The surface covered by this binder is a mostly β-sheet face of the chaperone NapD from Alphaproteobacteria, where valines and a phenylalanine lie among polar and charged side chains. The binder is an 82-residue miniprotein that meets this face with its own strands.

Target sequence: MARELHISSLVVHARPEAADAIRPAMARLPGIEIHGEANGKFVLTLETESEQTIVDHLNTISLLDGVLAATLVFHHVEELTEAE

Starting binder sequence: RKRYRFEFVDLDREVESEDEARDASAELLAEYGVTRADLERNAEIFPEPGGVLGLIYTLPNGDPVAVYVDGREVIIMIFERQ

Modelled complex:
Amino acid sequence: MARELHISSLVVHARPEAADAIRPAMARLPGIEIHGEANGKFVLTLETESEQTIVDHLNTISLLDGVLAATLVFHHVEELTEAE
Amino acid sequence: RKRYRFEFVDLDREVESEDEARDASAELLAEYGVTRADLERNAEIFPEPGGVLGLIYTLPNGDPVAVYVDGREVIIMIFERQ
């Protein structure tokens, strides 16, 4: 069975005073990278082999204290056939 | 492997409408050959909490780009091939 790599971009909008708390919580989620932040807005990428992980992480992030919204911006799927 | 590049940009004026967001996005995406008419016809614009406006567009080469506009503050997410 071919494995799939799901590459997604997320924007998280949070209360600015909550940024210091939510940043490490998001950073430790598997496959998440934080690429930048300004004024309570975070730009993330998520790479995962499971579409369910995208849903789970969105839900987890949305429930963090101070997060107002977590939005999936785009989602790209690649087939992994070797070397991964 | 595909890569994403992210930029934070400050505009010299505030964006207060979807039309203004399209204009600002067209200026920022001009180096990719994207026009205001292209964005009006082919880009998806959606509101976010707090008055933020998001724009998603697929470049002619198939690469996605997204622009988030919050007043004068813009986040550009560009898919970049190596």
């Amino acid at each position: 069975m071919a494995r799939e790599l799901h590459i997604s971009s997320l924007v998280v909008h949070a209360r600015p005073e909550a940024a210091d708390a939510i940043r490490p919580a998001m950073a430790r989620l598997p496959g998440i990278e934080i690429h930048g932040e300004a004024n309570g807005k975070f730009v993330l990428t998520l790479e995962t082999e499971s579409e369910q992980t995208i849903v789970d992480h969105l839900n987890t992030i949305s429930l963090l204290d101070g997060v107002l919204a977590a939005t999936l911006v785009f989602h790209h799927v690649e087939e992994l056939t070797e070397a991964e | 492997r595909k890569r994403y590049r992210f930029e934070f940009v400050d505009l010299d004026r505030e964006v207060e409408s979807e039309d203004e967001a399209r204009d600002a996005s067209a200026e920022l995406l001009a180096e990719y050959g994207v026009t205001r008419a292209d964005l009006e016809r082919n880009a998806e614009i959606f509101p976010e909490p707090g008055g933020v406006l998001g724009l998603i567009y697929t470049l002619p080469n198939g690469d996605p780009v997204a622009v988030y506009v919050d007043g004068r503050e813009v986040i550009i997410m560009i898919f970049e091939r190596q």

All structures and effects on binding are computed rather than measured. Each mutant carries substitutions in the binder and is built from, and compared with, the baseline, meaning the best design so far.

## Mutant 1: positions 6 and 77

By the model's reckoning, the p.Phe6Leu/p.Met77Leu variant is a weaker binder than the baseline. In the starting binder, Phe6 rests against target His35, Val43 and Thr45, while the binder's Met77 covers target Val11, Val43 and Val73. The mutant cannot be placed reliably on NapD. Leucine is also hydrophobic, so shape or reach may matter, although neither substitution can be singled out.

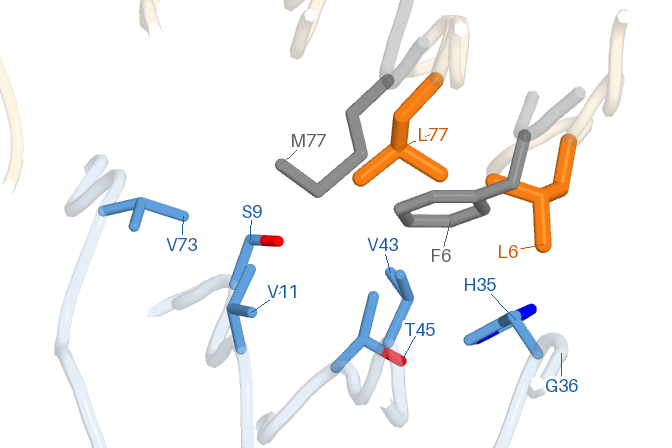
Binder p.Phe6Leu/p.Met77Leu is shown with old side chains in gray, new ones in orange, and target residues, including Val11, His35, Val43 and Val73, in blue. Here and below, any dashes link polar atoms that lie close in one sampled model; the text counts only contacts that most of the models share.

## Mutant 2: position 49

The p.Pro49Ile mutation is predicted to spare affinity for the target. The backbone of binder Pro49, in strand 2, hydrogen-bonds to target His13, whereas isoleucine only grazes target Ala69. That bond appears dispensable, or small packing changes elsewhere offset its loss. The baseline keeps proline.

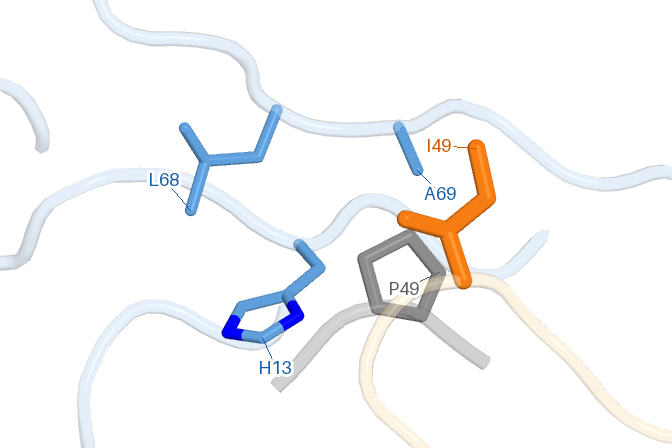
Binder p.Pro49Ile appears with target His13, Leu68 and Ala69.

## Mutant 3: position 6

The p.Phe6Gln substitution is expected to make the design bind worse. A polar amide replaces the strand 1 ring that lies over target His35, Val43 and Thr45, and no dependable model of the complex emerges. This single substitution suggests that the patch needs broad nonpolar cover, and phenylalanine stays.

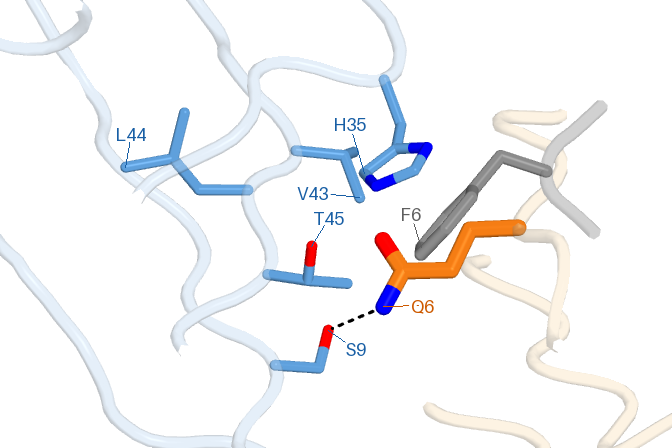
Binder p.Phe6Gln is drawn with target residues including His35, Val43 and Thr45.

## Mutant 4: position 48

The binder is altered by p.Glu48Asn, and its predicted grip stays about as it was. Its Glu48, in strand 2, hydrogen-bonds to target Thr71, which the shorter asparagine scarcely reaches. The bond seems to be worth little, perhaps because water serves both partners equally well. The baseline is unchanged.

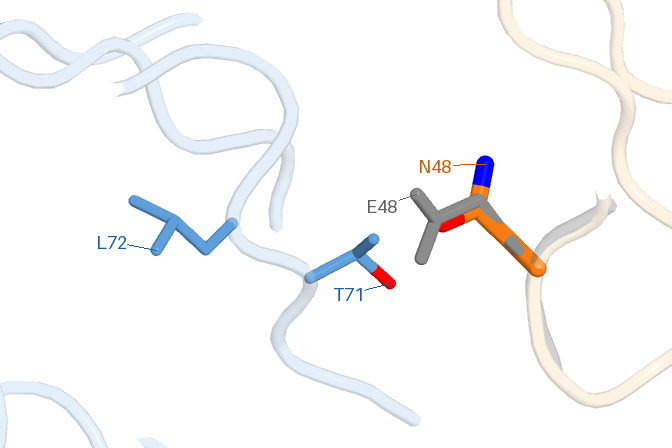
Binder p.Glu48Asn appears with target Thr71 and Leu72, the old binder overlaid on the new pose.

## Mutant 5: position 71

Binding is computed for p.Gly71Asp, which neither helps nor hurts appreciably. This binder position lies in a loop, and neither glycine nor aspartate keeps up any contact with NapD, which probably explains the indifference. The substitution is not carried forward.

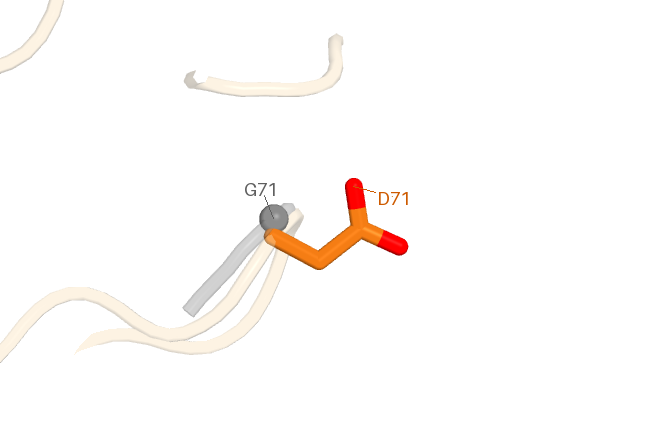
Binder p.Gly71Asp is shown with the old binder overlaid on the new pose and no target residue near enough to draw.

## Mutant 6: positions 4 and 8

The p.Tyr4Gln/p.Phe8Glu variant is modelled as a weaker binder than the baseline. Both positions belong to binder strand 1, where the tyrosine meets target Ile7 and Thr45 and the phenylalanine lies along target Gly36, Glu37 and Ala38. With polar replacements, the bound arrangement becomes uncertain. Lost aromatic packing is a plausible cause, as is an acid placed near target Glu37, but the contributions cannot be separated. Both rings are retained.

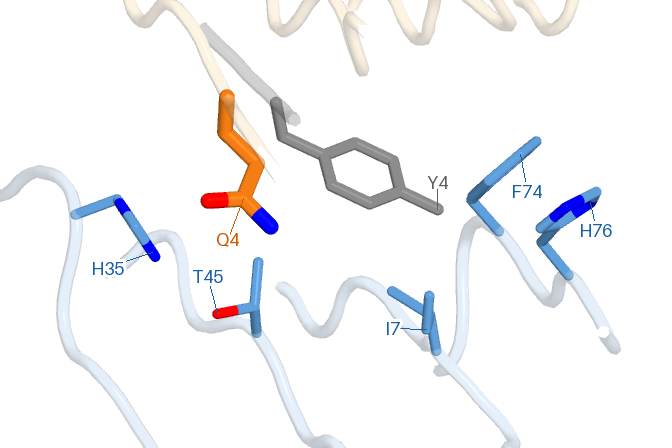
Binder p.Tyr4Gln is drawn with target residues including Ile7, His35 and Thr45.

## Mutant 7: position 73

The p.Glu73Tyr mutation leaves predicted affinity much the same. Binder Glu73, in strand 5, hydrogen-bonds to Asn39 in a target loop; tyrosine instead leans on target Ala38 and Lys41. The binder shifts, gaining a salt bridge from its Lys2 to target Glu33 and losing contact between its Pro64 and target Phe74, among other changes. These exchanges may roughly cancel, and the starting design remains the baseline.

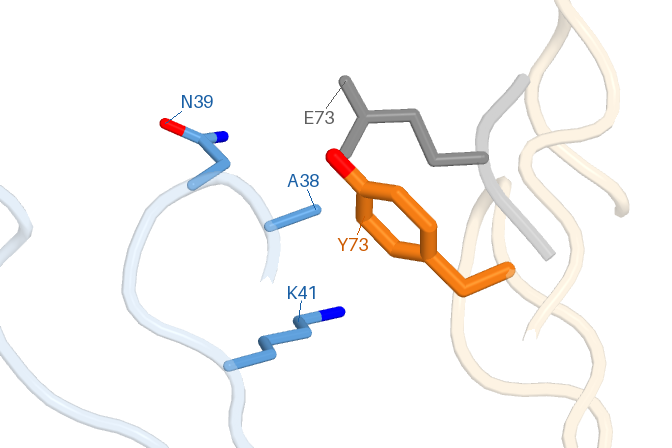
Binder p.Glu73Tyr appears with target Ala38, Asn39 and Lys41.

## Mutant 8: positions 2 and 46

Together, p.Lys2Arg/p.Phe46Arg are predicted to make the design bind far better, and it becomes the baseline. Binder Lys2 touches and hydrogen-bonds to target His76; arginine instead lies against target Ile7 and forms a salt bridge with target Glu78, using both its aliphatic stem and its charged tip. At binder position 46, phenylalanine only brushes target Thr71, and arginine has no consistent partner in this complex. Binder Ile56 and Ile75 also gain packing against target Phe74 and Val11, respectively. Position 2 offers the more visible explanation, but neither substitution is tested alone.

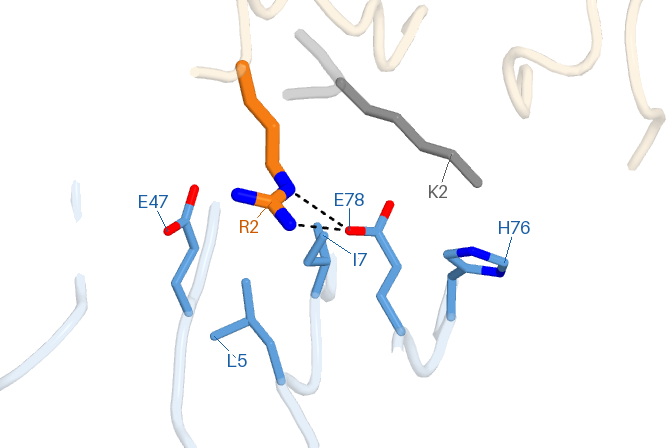
Binder p.Lys2Arg is drawn with target residues including Ile7, His76 and Glu78.

## Mutant 9: position 77

The binder is altered by p.Met77Glu, and its modelled grip is greatly loosened. Methionine, in strand 5, covers target Val11, Val43 and Val73, while glutamate hydrogen-bonds to target Ser9. Binder Tyr68 and Phe79 also lose contact with target Lys41 and Ser9, respectively. In this background, the new bond apparently cannot repay the lost packing, and the baseline keeps methionine.

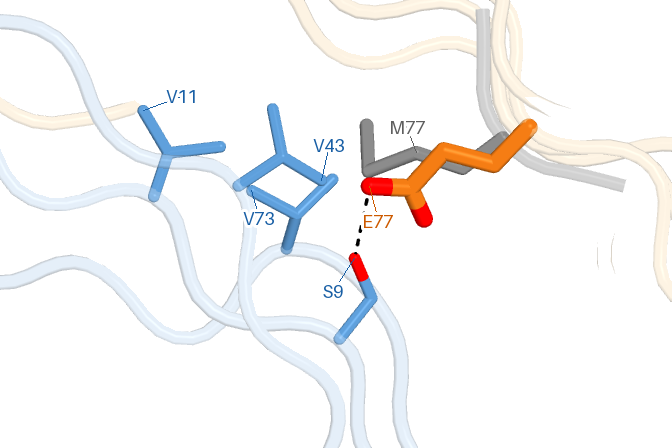
Binder p.Met77Glu appears with target Ser9, Val11, Val43 and Val73.

## Mutant 10: positions 64 and 73

Evaluation of p.Pro64Glu/p.Glu73Asn predicts severe harm to binding. In the baseline, binder Pro64 sits against target Phe74, and binder Glu73 now forms a salt bridge with target Lys41. The mutant has no trustworthy docked structure. A charge beside the aromatic ring, the missing ion pair, or both could be responsible, and neither substitution is kept.

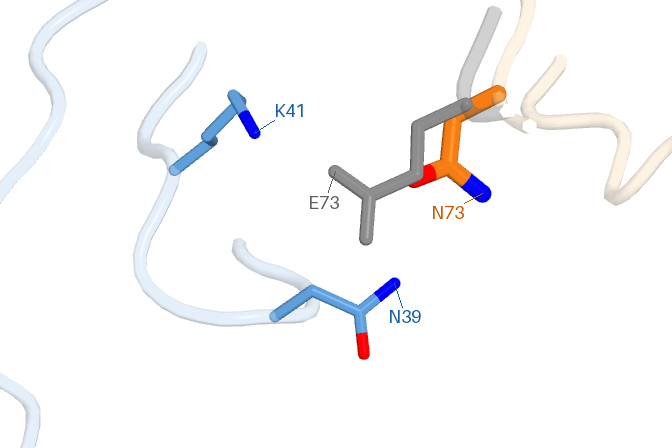
Binder p.Glu73Asn appears with target Asn39 and Lys41, the mutant overlaid on the earlier design's pose.

## Mutant 11: position 54

By the model's reckoning, the p.Gly54Ile variant is a stronger binder than the baseline, which it replaces. Glycine in binder strand 3 makes no sustained contact, whereas isoleucine reaches target Val73. A branched hydrophobic residue suits both a strand and a valine partner, which probably accounts for the gain. Meanwhile, binder Ile56 leaves target Phe74, and binder Met77 loses touch with target Val11 and Val43.

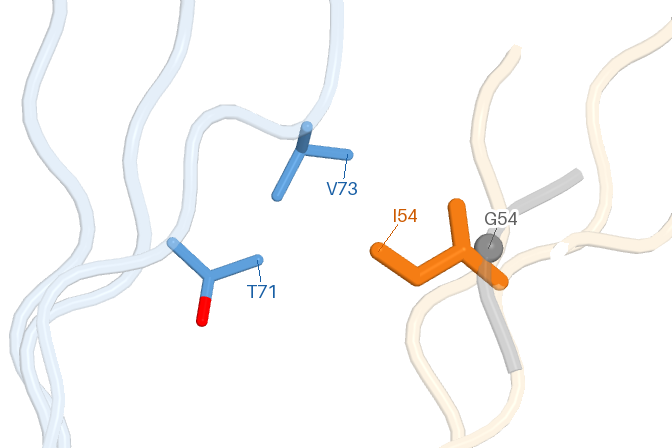
Binder p.Gly54Ile is shown with target Thr71 and Val73.

## Mutant 12: position 64

The p.Pro64Lys mutation is computed to spare affinity. In binder strand 4, lysine rests against target Phe74 as proline does, presumably through its methylene groups. The contact therefore does not seem to require proline's ring, although the baseline retains it.

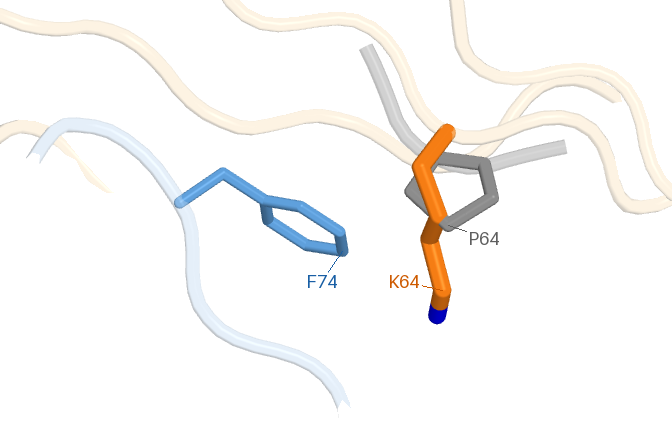
Binder p.Pro64Lys is shown with target Phe74.

## Mutant 13: position 77

On the baseline carrying Ile54, p.Met77Glu is predicted to make the design bind better, and it is carried forward. Glutamate again hydrogen-bonds to target Ser9, but the methionine it replaces now touches only target Val73. There is plausibly less packing to forfeit than in mutant 9, so the same substitution can have the opposite effect. Binder strand 1 also adjusts: its Tyr4 and Phe6 gain contact with target Val43 and Gly36, respectively, while its Arg2 and Tyr4 leave target Ile7 and the salt bridge to target Glu78 disappears.

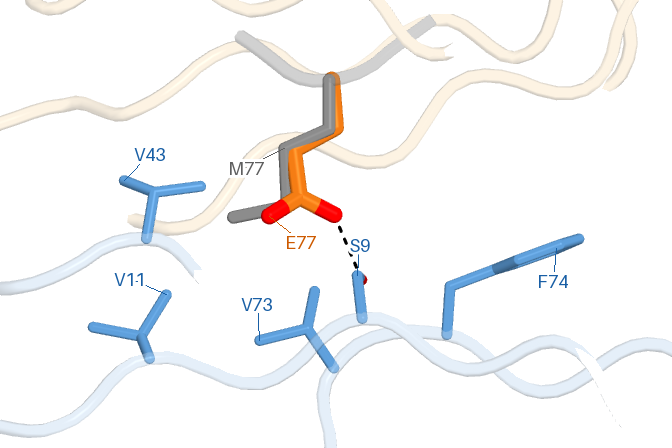
Binder p.Met77Glu appears with target Ser9, Val11, Val43, Val73 and Phe74.

## Mutant 14: position 8

With p.Phe8Arg, the binder's predicted grip is greatly loosened. Its Phe8 spans target Gly36, Glu37, Ala38 and Val43, but arginine only skims target Glu37, forming no salt bridge despite the opposite charge. The binder shifts, and its Tyr4 and Phe6 lose their newly gained contacts. A flat nonpolar ring probably fits over the small glycine and alanine better than a flexible cation does. Phenylalanine stays.

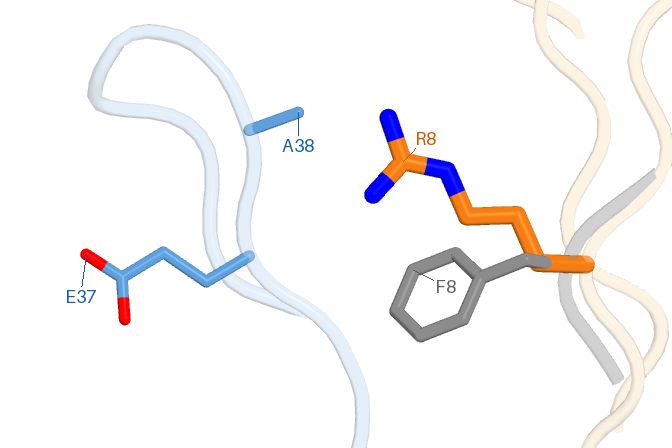
Binder p.Phe8Arg appears with target Glu37 and Ala38, the old binder overlaid on the new pose.

## Mutant 15: positions 1 and 73

Binding is modelled for p.Arg1Ser/p.Glu73Thr, which has little effect either way. At the binder's N-terminus, arginine hardly meets target Leu5, whereas serine hydrogen-bonds to target Glu33, His35, Thr45 and Glu47, largely through backbone interactions. Threonine at binder position 73 gives up the salt bridge to target Lys41. The added polar contacts bring no evident net advantage, and the baseline stands.

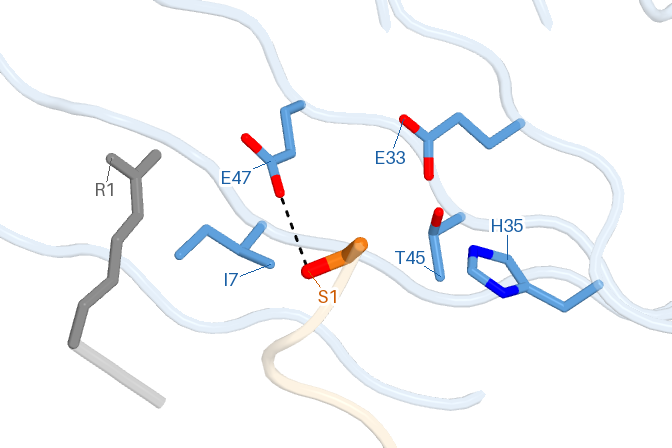
Binder p.Arg1Ser appears with target Ile7, Glu33, His35, Thr45 and Glu47, the old binder overlaid on the new pose.

## Mutant 16: position 73

The p.Glu73Thr variant is, in the model, about as good a binder as the baseline. Threonine makes only glancing contact with target Asn39 and Lys41, and binder Tyr4 trades target His35 and Val43 for target Ile7. The lost salt bridge thus appears dispensable, which also suggests that the serine in mutant 15 is not masking a large penalty. The baseline keeps glutamate.

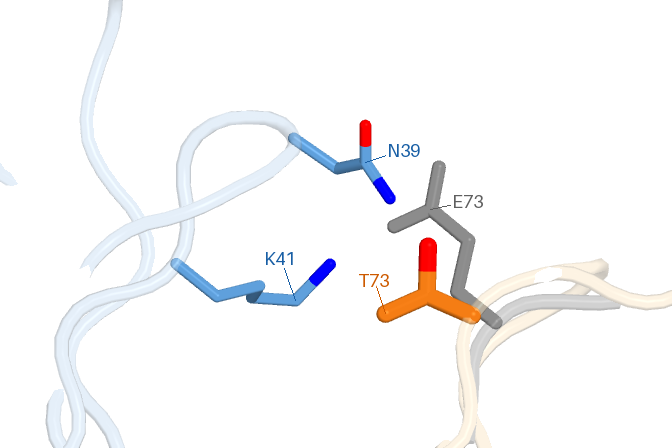
Binder p.Glu73Thr is shown with target Asn39 and Lys41.

## Mutant 17: positions 10 and 70

The p.Asp10Tyr/p.Asp70Pro mutation severely compromises predicted affinity. Binder Asp10 just reaches target Asn39, and tyrosine finds no lasting partner. Binder Asp70 forms a salt bridge with target Lys41; proline still touches that lysine but cannot pair with its charge. Proline also lacks a backbone amide hydrogen and may disturb binder strand 4. These are plausible causes, though a role for the tyrosine cannot be excluded, and both aspartates stay.

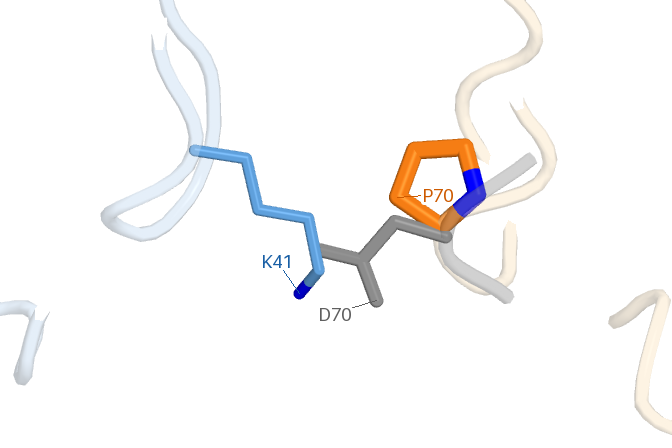
Binder p.Asp70Pro appears with target Lys41, the old binder overlaid on the new pose.

## Mutant 18: positions 48 and 75

The p.Glu48Leu/p.Ile75Tyr pair is expected to make the design bind far worse. Leucine preserves the glutamate's packing against target Thr71. Binder Ile75, however, nestles against target Val11 and Val43, while tyrosine meets target Ala38 instead. The binder shifts: its Tyr4 and Phe8 lose target Val43, and its Arg46 loses a hydrogen bond that the baseline now makes to the backbone of target Leu72. Tyrosine may be too bulky for the valine patch, although its effect is not isolated. Neither substitution is kept.

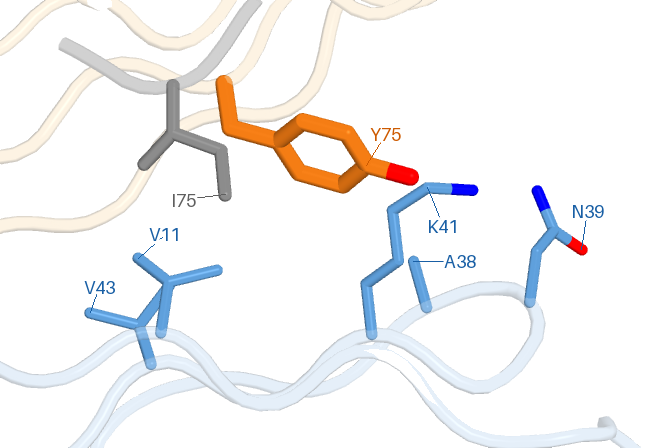
Binder p.Ile75Tyr is drawn with target residues including Val11, Ala38 and Val43.

## What NapD wants from a binder

The best design overall is mutant 13, which carries p.Lys2Arg/p.Phe46Arg/p.Gly54Ile/p.Met77Glu and is predicted to bind far better than the starting design.

Final binder sequence: RRRYRFEFVDLDREVESEDEARDASAELLAEYGVTRADLERNAEIRPEPGGVLILIYTLPNGDPVAVYVDGREVIIEIFERQ

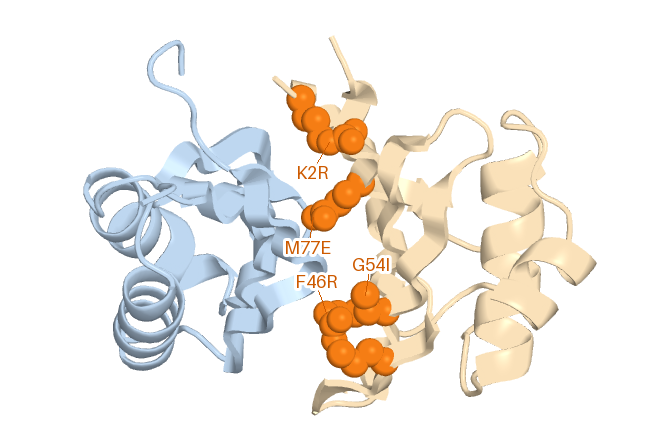
The whole final complex shows the target in pale blue and the binder in pale orange, with side chains that differ from the start as orange spheres.

The predictions favor a row of aromatic residues at binder positions 4, 6 and 8, covering target His35 through Ala38, Val43 and Thr45. Single substitutions support the rings at positions 6 and 8, while position 4 is tested only in a pair. Nonpolar cover for the target's valines is also favored: binder Ile54 meets target Val73, binder Ile75 meets target Val11 and Val43, and the binder's untested Tyr68 spans target Val11, Lys41 and Val73.

Around this core, the preferred model pairs binder Asp70 with target Lys41 and hydrogen-bonds binder Arg46 to the backbone of target Leu72 and Val73. The binder's Arg2 is retained, but its earlier contacts are not. Binder position 77 depends on context: methionine is favored while it covers the valine patch, and glutamate, bonded to target Ser9, once binder Ile54 is present. Binder positions 48, 49, 64, 71 and 73 tolerate the single substitutions tried.

The predictions argue against polar or charged replacements in the aromatic row. Less certainly, because the evidence comes from paired substitutions, they also caution against glutamate at binder position 64, proline at 70 and a bulky ring at 75.